Interviewer: The target is cell shape determination protein CcmA from an unclassified Rhodobacter: MINVDDSFTVLGTNVTFEANIKSKSGISIIGTLQGDVDATEISASAGSHVQGDIKALIAELHGSVTGNIHAGLVRVFPTAVIDGDIHCASLSVLPGSVLNGKIIIKGDPKEPAFA

The starting minibinder is: QEYNLSYALREYFGEDYDDEEDEIEIVRPPGRGNKLLVLFKGKFYWFDLETGRFEEPEEDEEELREAFEEYYRRR

The two are predicted to dock like this:
């Protein structure tokens, strides 16, 4: 378990990082993460791979996620592939994105909270 | 052109969508451009990512169910 008060970045396009990561601020994922992430803001770059569950207030996803997402607000960008379930209040999607799974939308989309 | 699916669900389905109880299931089948195939309460709908709108399908229900089952978590 990696637990930090500040932002944390998982780097390296050919690197697999095996850890559960918790941050009171943000997590930026550029490479491959095998583990769960829990942060206020999570950003997964194009070409990134998250194999695990995501818990956030805000998740901005350009890469792939295999696992379940619990967030207040989820934005799914054109390069993203989401394979798993999404629990959120606000879900935004852009053309090109791939979503496969159950979508559970609960709460006020204007007031995102941890789901 | 970013569209909010949470608002689109409530606008299209109105009171039929209960945000405490209901769920939808989604796949992205190939060959349909930027459209998501959505299953809600046993019925299929398209969500057009270019317009941000739900549409009732013109395809037969059996055809859509076969496409859905082929791509839903079993690509």
């Amino acid at each position: 378990m990696i637990n930090v008060d500040d932002s944390f970045t998982v780097l390296g396009t050919n690197v697999t990082f095996e850890a559960n990561i918790k941050s009171k601020s943000g997590i930026s994922i550029i490479g491959t993460l095998q583990g769960d992430v829990d942060a206020t803001e999570i950003s997964a770059s194009a070409g990134s791979h998250v194999q695990g569950d995501i818990k956030a207030l805000i998740a901005e996803l350009h890469g792939s996620v295999t696992g379940n997402i619990h967030a207040g607000l989820v934005r799914v960008f054109p390069t993203a592939v989401i394979d798993g379930d999404i629990h959120c209040a606000s879900l935004s999607v852009l053309p090109g994105s791939v979503l496969n799974g159950k979508i559970i939308i609960k709460g006020d989309p204007k007031e995102p909270a941890f789901a | 052109q970013e569209y909010n699916l949470s608002y689109a669900l409530r606008e299209y389905f109105g009171e039929d969508y209960d945000d405490e109880e209901d769920e939808i299931e989604i796949v992205r089948p190939p060959g349909r451009g930027n459209k998501l195939l959505v299953l809600f309460k046993g019925k299929f709908y398209w969500f057009d990512l270019e317009t941000g709108r739900f549409e009732e399908p013109e395809e037969d229900e059996e055809e859509l169910r076969e496409a859905f089952e082929e791509y839903y978590r079993r690509r």

Designer: The structures and binding effects are all predictions and may be mistaken.

Interviewer: What happens with glutamine in place of the binder's Glu2, alanine in place of Asn4 and asparagine in place of Leu49?

Designer: Glu2 forms a salt bridge with target Arg75, Asn4 hydrogen-bonds to target Ser90, and Leu49 rests against target Val93 and Pro95. The design ranks far worse, with no reliable placement. Losing charged, polar and nonpolar contacts together is probably too costly.

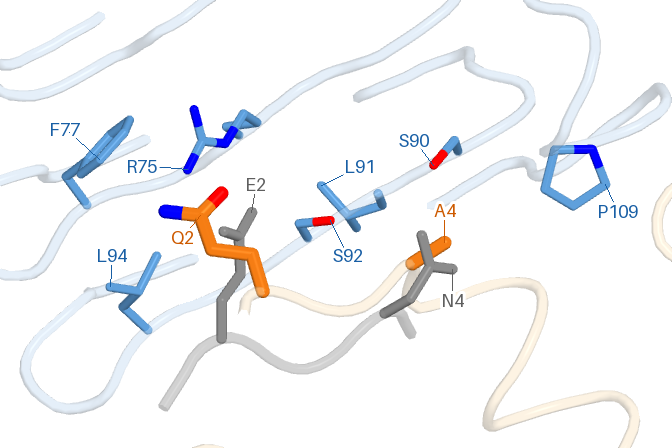
Glutamine in place of Glu2 and alanine in place of Asn4, overlaid on the earlier pose near target Arg75 and Ser90, with old side chains gray, new ones orange and target residues blue. In every panel, a dashed line is a polar contact in that particular model; the discussion ignores those that don't recur across predictions.

Interviewer: And glutamate in place of Tyr7, leucine in place of Tyr17 and asparagine in place of Asp19?

Designer: Tyr7 lies against target Pro109 and Lys110; the others graze target Ile105. The ranking is essentially unchanged, so the starting sequence remains the working design. None of the new residues holds a contact, but gains elsewhere, including a backbone bond from binder Asp22 to target Ile105, may compensate.

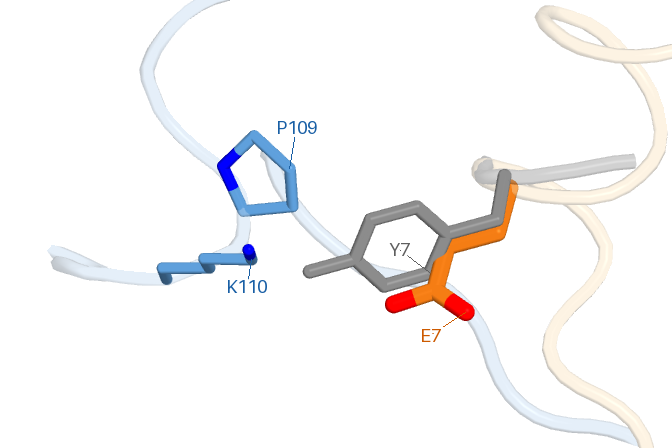
Glutamate in place of Tyr7, with target Pro109 and Lys110.

Interviewer: What about histidine in place of Glu25 and asparagine in place of Val27?

Designer: On the binder's first strand, Glu25 touches target Lys102, while Val27 skims target Leu99 and Asn100. Binding is less likely, by the model. The pose is uncertain, though asparagine may support a strand less well than valine.

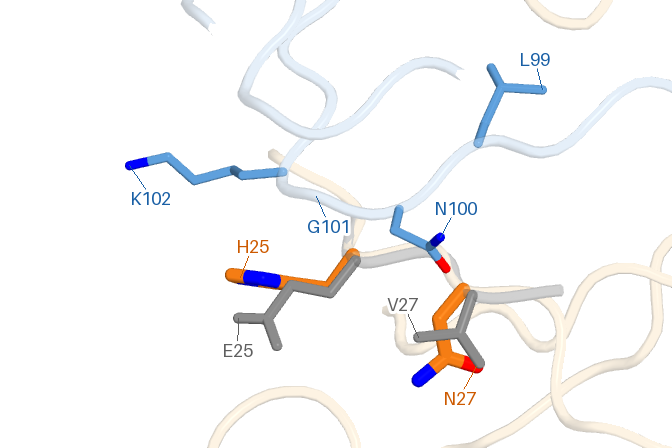
Histidine in place of Glu25 and asparagine in place of Val27, with target Leu99 through Lys102.

Interviewer: Methionine in place of Leu9, with lysine in place of Arg73?

Designer: Leu9, in the first helix, meets target Ile105; Arg73 has no lasting target contact. The pair ranks worse, and without a dependable pose the cause is unclear.

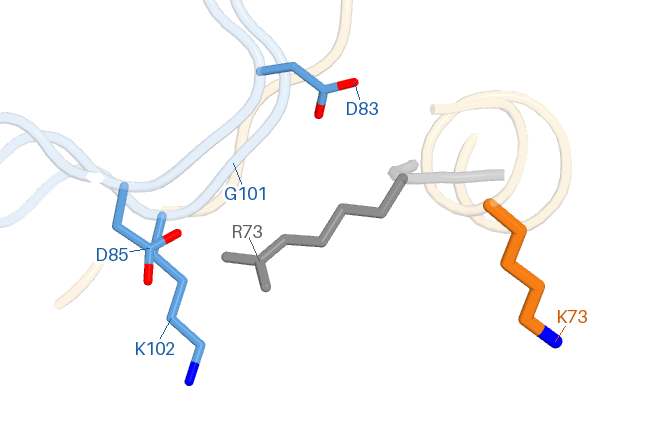
Lysine in place of Arg73, overlaid on the earlier pose with target Asp83 and Asp85.

Interviewer: How does aspartate in place of Tyr7 fare?

Designer: Removing the ring that touches target Pro109 and Lys110 is predicted to impair binding here, and no clear pose emerges. Glutamate is tolerated alongside other replacements, so aspartate's poorer fit in helices may matter more than its charge.

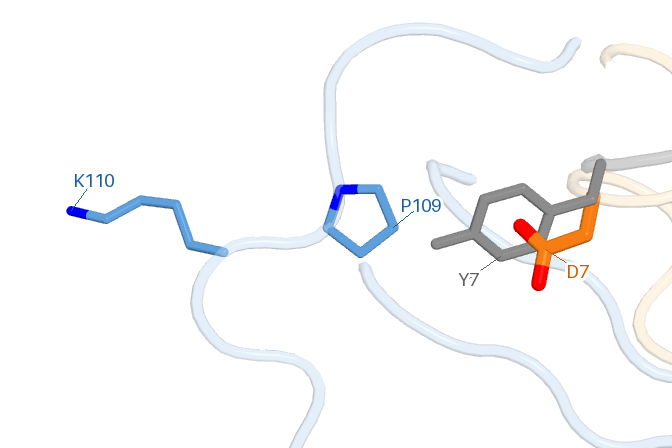
Aspartate in place of Tyr7, with target Pro109 and Lys110.

Interviewer: And glutamate in place of the binder's own Arg75?

Designer: That terminal arginine pairs with target Asp83. The design ranks about level and is not kept. Glutamate finds no stable partner, suggesting the salt bridge is dispensable.

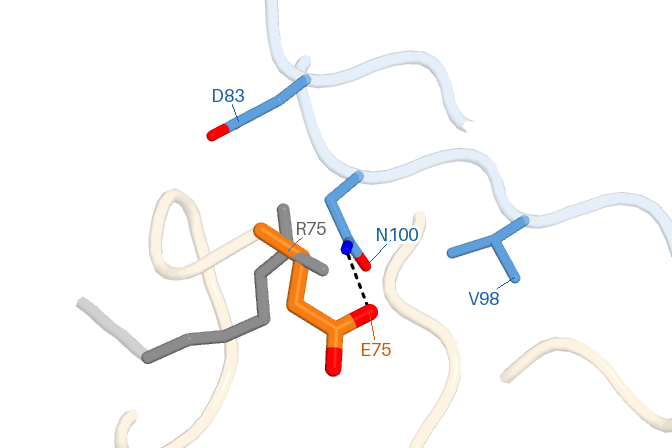
Glutamate in place of binder Arg75, with target Asp83 and the old binder overlaid on the new pose.

Interviewer: What of histidine in place of Asn4, serine in place of Asp19 and phenylalanine in place of Val27?

Designer: Asn4 bonds to target Ser90, while the other two make only glancing contacts. This design is less likely to bind, by the model, and its placement is unsettled. Disturbing Asn4's hydrogen bond is one possible cause.

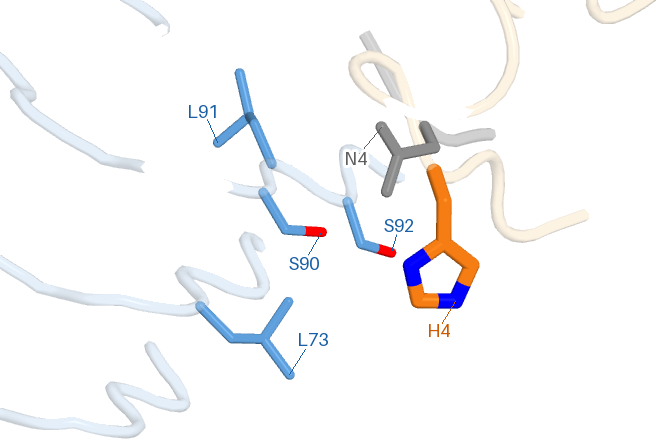
Histidine in place of Asn4, with target Ser90 and Ser92.

Interviewer: Leucine in place of Glu23, plus tryptophan in place of Leu49?

Designer: Glu23 forms a salt bridge with target Lys102, and Leu49 sits against target Val93 and Pro95. The replacements are predicted to impair binding severely. With no trustworthy pose, either the lost charge pair or tryptophan's bulk could be responsible.

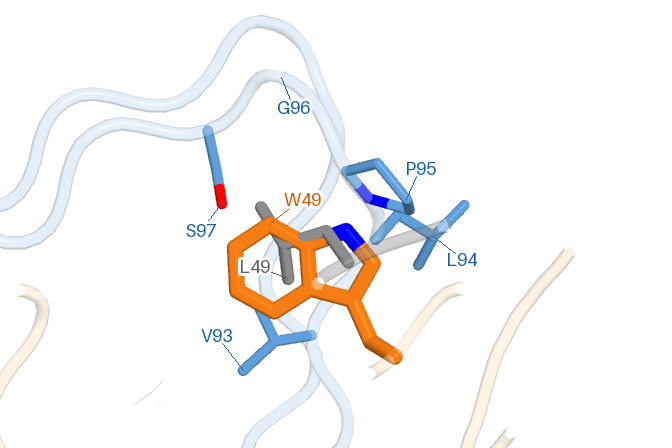
Tryptophan in place of Leu49, with target Val93 and Pro95.

Interviewer: What does valine in place of Ile24 do?

Designer: Ile24, in the first strand, lies against target Ile103 and shares a backbone hydrogen bond with it. The design ranks far better and becomes the working design. The pose shifts: Val24 pairs with target Ile105, and binder Asp19 gains a backbone bond to target Gly107, although binder Tyr3 loses one to target Val93. Valine still suits a strand, and its smaller size may permit this new alignment.

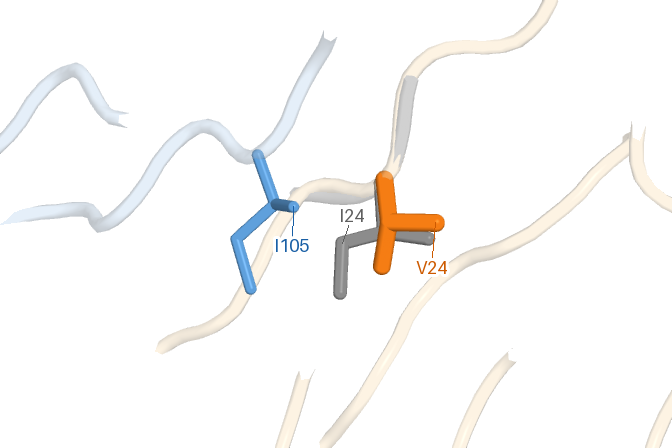
Valine in place of Ile24, with target Ile105 and the old binder overlaid on the new pose.

Interviewer: From there, methionine in place of Ser6?

Designer: Ser6 hydrogen-bonds to the backbone of target Ala89 and Leu91. By the model, binding becomes much less likely. Methionine touches target Ser90 but has no hydroxyl for those bonds, and its bulk may explain why binder Tyr7 loses its contacts too.

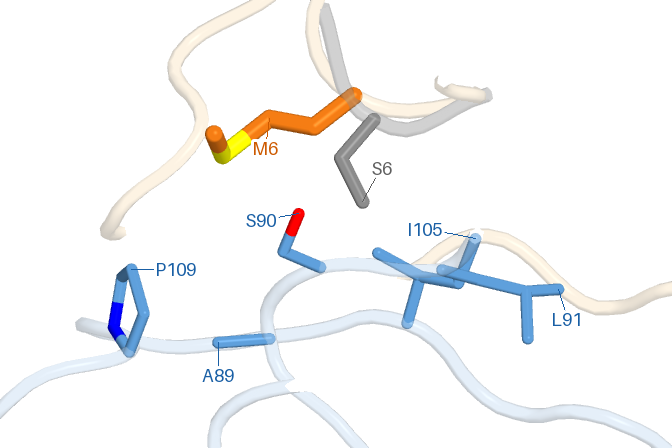
Methionine in place of Ser6, with target Ala89, Ser90 and Leu91.

Interviewer: How about isoleucine in place of Leu5, proline in place of Asp19 and tyrosine in place of Glu20?

Designer: Leu5 makes a backbone bond with target Leu91, and Asp19 makes one with target Gly107 while sitting near the negative target Asp108. Glu20 brushes target Lys106. The combination is predicted to improve binding and is carried forward. Both backbone bonds persist, and Tyr20 rests against target Asp108 and hydrogen-bonds to it. Less charge repulsion plausibly helps, though no replacement is isolated.

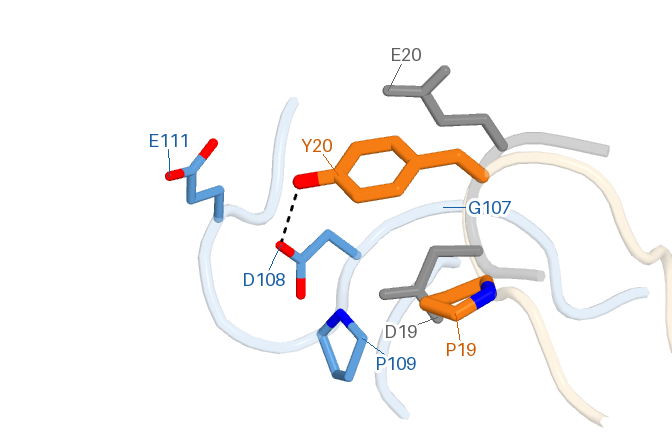
Proline in place of Asp19 and tyrosine in place of Glu20, with target Gly107 and Asp108.

Interviewer: And glutamate in place of Ser6, with arginine in place of Glu50?

Designer: Ser6 still bonds to target Ala89 and Leu91, and Glu50 just reaches target Pro95. This ranks worse. Arg50 settles against that proline, but Glu6 loses serine's hydrogen bonds, as methionine does, which is the likelier cause.

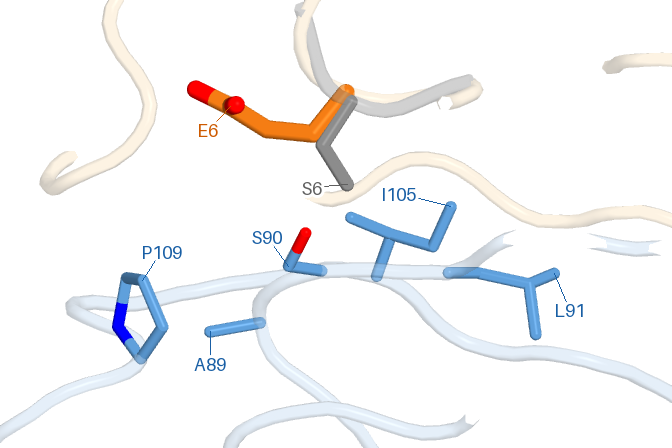
Glutamate in place of Ser6, with target Ala89, Ser90 and Leu91.

Interviewer: What about leucine in place of both Tyr3 and Val24, and phenylalanine in place of Asn34?

Designer: Tyr3 skims target Leu91 through Val93, Val24 pairs with target Ile105, and Asn34 touches target Pro95. The design is far less likely to bind, by the model, and lacks a convincing pose. Extra bulk at position 24 might upset the strand pairing, but the cause is unresolved.

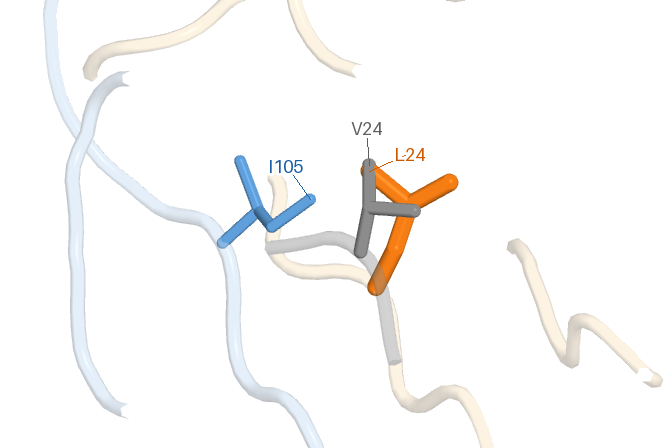
Leucine in place of Val24, with target Ile105.

Interviewer: Glutamine in place of Glu2, methionine in place of Glu23 and tyrosine in place of Leu36?

Designer: Glu2 engages target Arg75, Ser92 and Leu94, Glu23 touches target Ile104, and Leu36 grazes target Leu99. The result ranks far worse. Met23 keeps its contact and Tyr36 meets target Leu99 and Ile103, but Gln2 disengages. Both designs containing Gln2 fare badly, suggesting the negative charge matters.

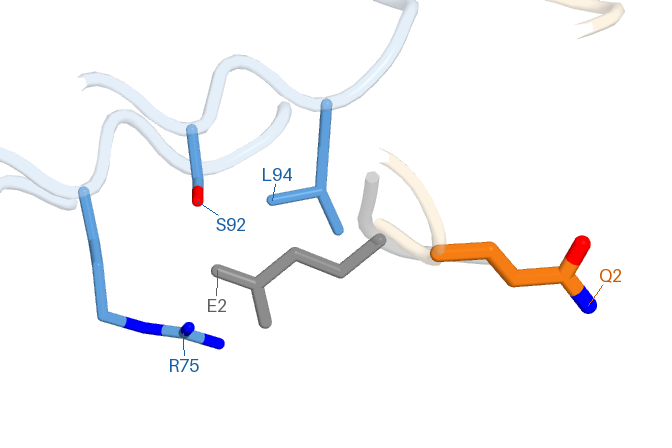
Glutamine in place of Glu2, with target Arg75, Ser92 and Leu94.

Interviewer: What follows from arginine in place of Tyr7, tyrosine in place of Glu25 and tryptophan in place of Ile26?

Designer: Tyr7 touches target Pro109 and Lys110, Glu25 now forms a salt bridge with target Lys102, and Ile26 pairs with target Ile103. These are predicted to impair binding greatly. No pose is reliable; repulsion from target Lys110, the lost salt bridge and crowding by tryptophan are all candidates.

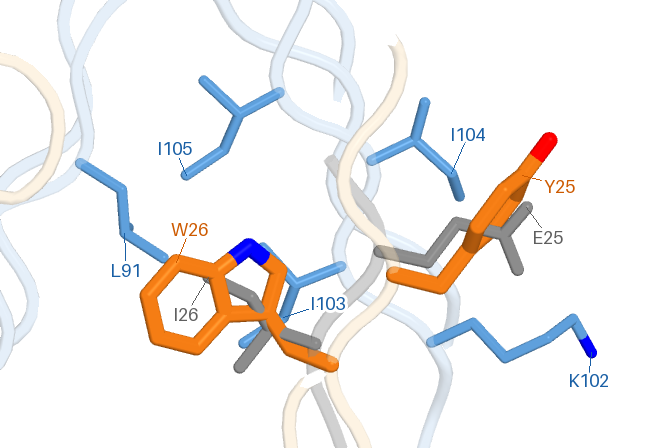
Tryptophan in place of Ile26 and tyrosine in place of Glu25, with target Lys102 and Ile103.

Interviewer: And asparagine in place of Tyr7, aspartate in place of Tyr17 and alanine in place of Val24?

Designer: Tyr7 lies on target Pro109 and Lys110, while Tyr17 brushes target Ile105, Val24's backbone partner. This ranks much worse. Ala24 keeps the backbone bond, but Asn7 hardly reaches the target and Asp17 holds no contact. Reduced packing and alanine's weaker strand preference may both contribute.

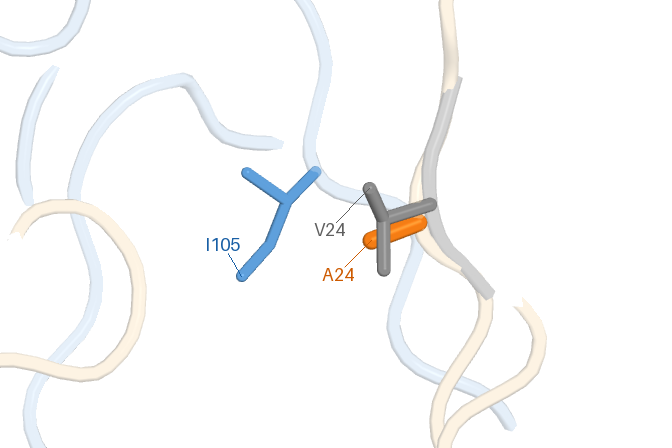
Alanine in place of Val24, with target Ile105.

Interviewer: Alanine in place of Pro19, asparagine in place of Tyr20 and methionine in place of Glu21?

Designer: These loop residues respectively bond to target Gly107, bond to target Asp108 and graze target Lys106. Binding is about as likely, by the model, so the working design stays. Ala19 retains the backbone bond and Asn20 bonds to target Asp108's backbone, suggesting that other neutral residues can serve here.

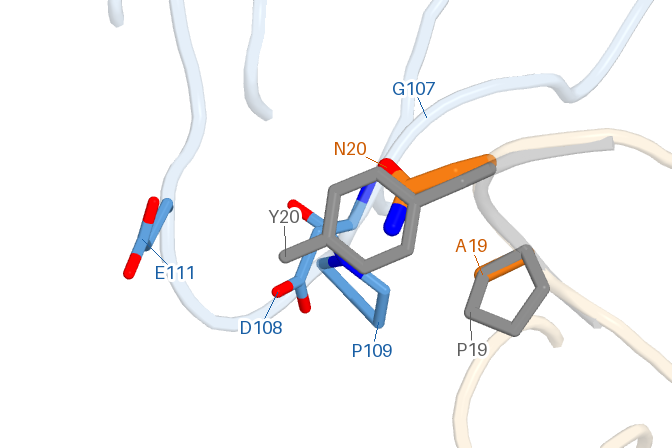
Alanine in place of Pro19 and asparagine in place of Tyr20, with target Gly107 and Asp108.

Interviewer: How about alanine in place of Ile26 and lysine in place of Arg28?

Designer: Ile26 contacts target Ile103 and Ile105, and Arg28 bonds to target Ser97's backbone. The design ranks better, and both replacements are kept. Ala26 preserves the strand pairing, Lys28 keeps its bond and adds contact with target Leu99, and binder Leu36 now meets target Ile103. Alanine may allow a closer fit, though either replacement could be responsible.

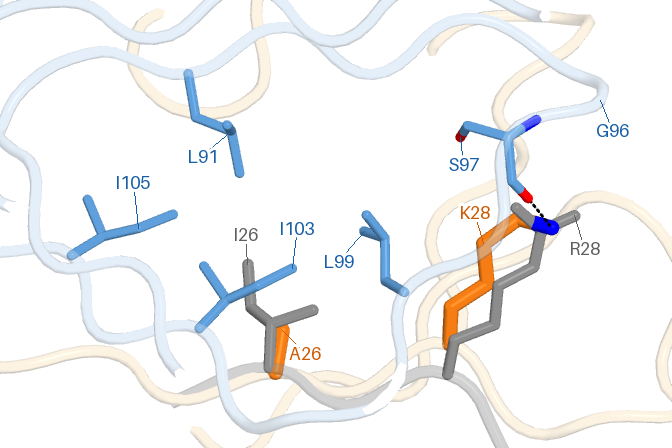
Alanine in place of Ile26 and lysine in place of Arg28, with target Ser97, Leu99 and Ile103.

Interviewer: And glutamate in place of Ile5, with lysine in place of Leu36?

Designer: Ile5 lies along target Leu91 through Val93, and Leu36 against target Ile103. The pair is predicted to impair binding sharply. Glu5 touches target Ile105 but loses the backbone bond to target Leu91, and Lys36 makes only faint contacts. Charges probably suit this hydrophobic surface poorly.

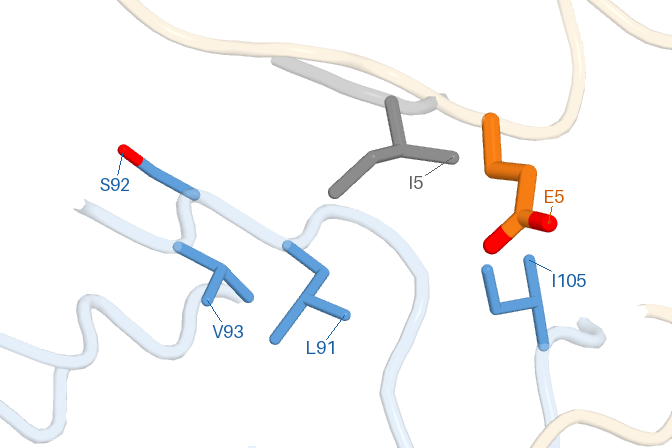
Glutamate in place of Ile5, with target Leu91, Val93 and Ile105.

Interviewer: Which design is best overall?

Designer: The one carrying Ile5, Pro19, Tyr20, Val24, Ala26 and Lys28, which ranks far better than the start and has a confidently predicted interface: QEYNISYALREYFGEDYDPYEDEVEAVKPPGRGNKLLVLFKGKFYWFDLETGRFEEPEEDEEELREAFEEYYRRR

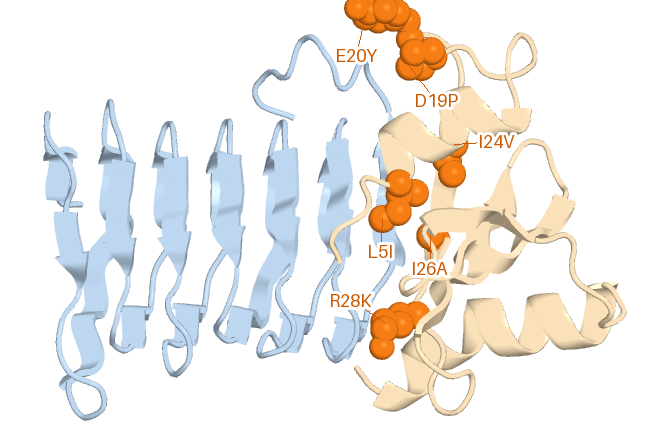
The final complex, target pale blue and binder pale orange, with side chains that differ from the start as orange spheres.

Interviewer: What does this target want from a binder?

Designer: The predictions favor a strand pairing with target Ile103 and Ile105, with valine at binder position 24, the clearest single gain, and alanine at 26 alongside Lys28. Along target Ala89 through Val93, they favor a hydrophobic residue at binder position 5 and serine's small hydroxyl at 6.

Around these, they favor binder Glu2 and Glu25 opposite target Arg75 and Lys102, leucines at binder positions 36 and 49, and neutral residues at 19 and 20 near target Asp108, although that evidence comes from combined replacements. They argue against long side chains at binder position 6, aspartate at 7 and, more tentatively, tryptophan at 26 or 49 and charges at 5 and 36.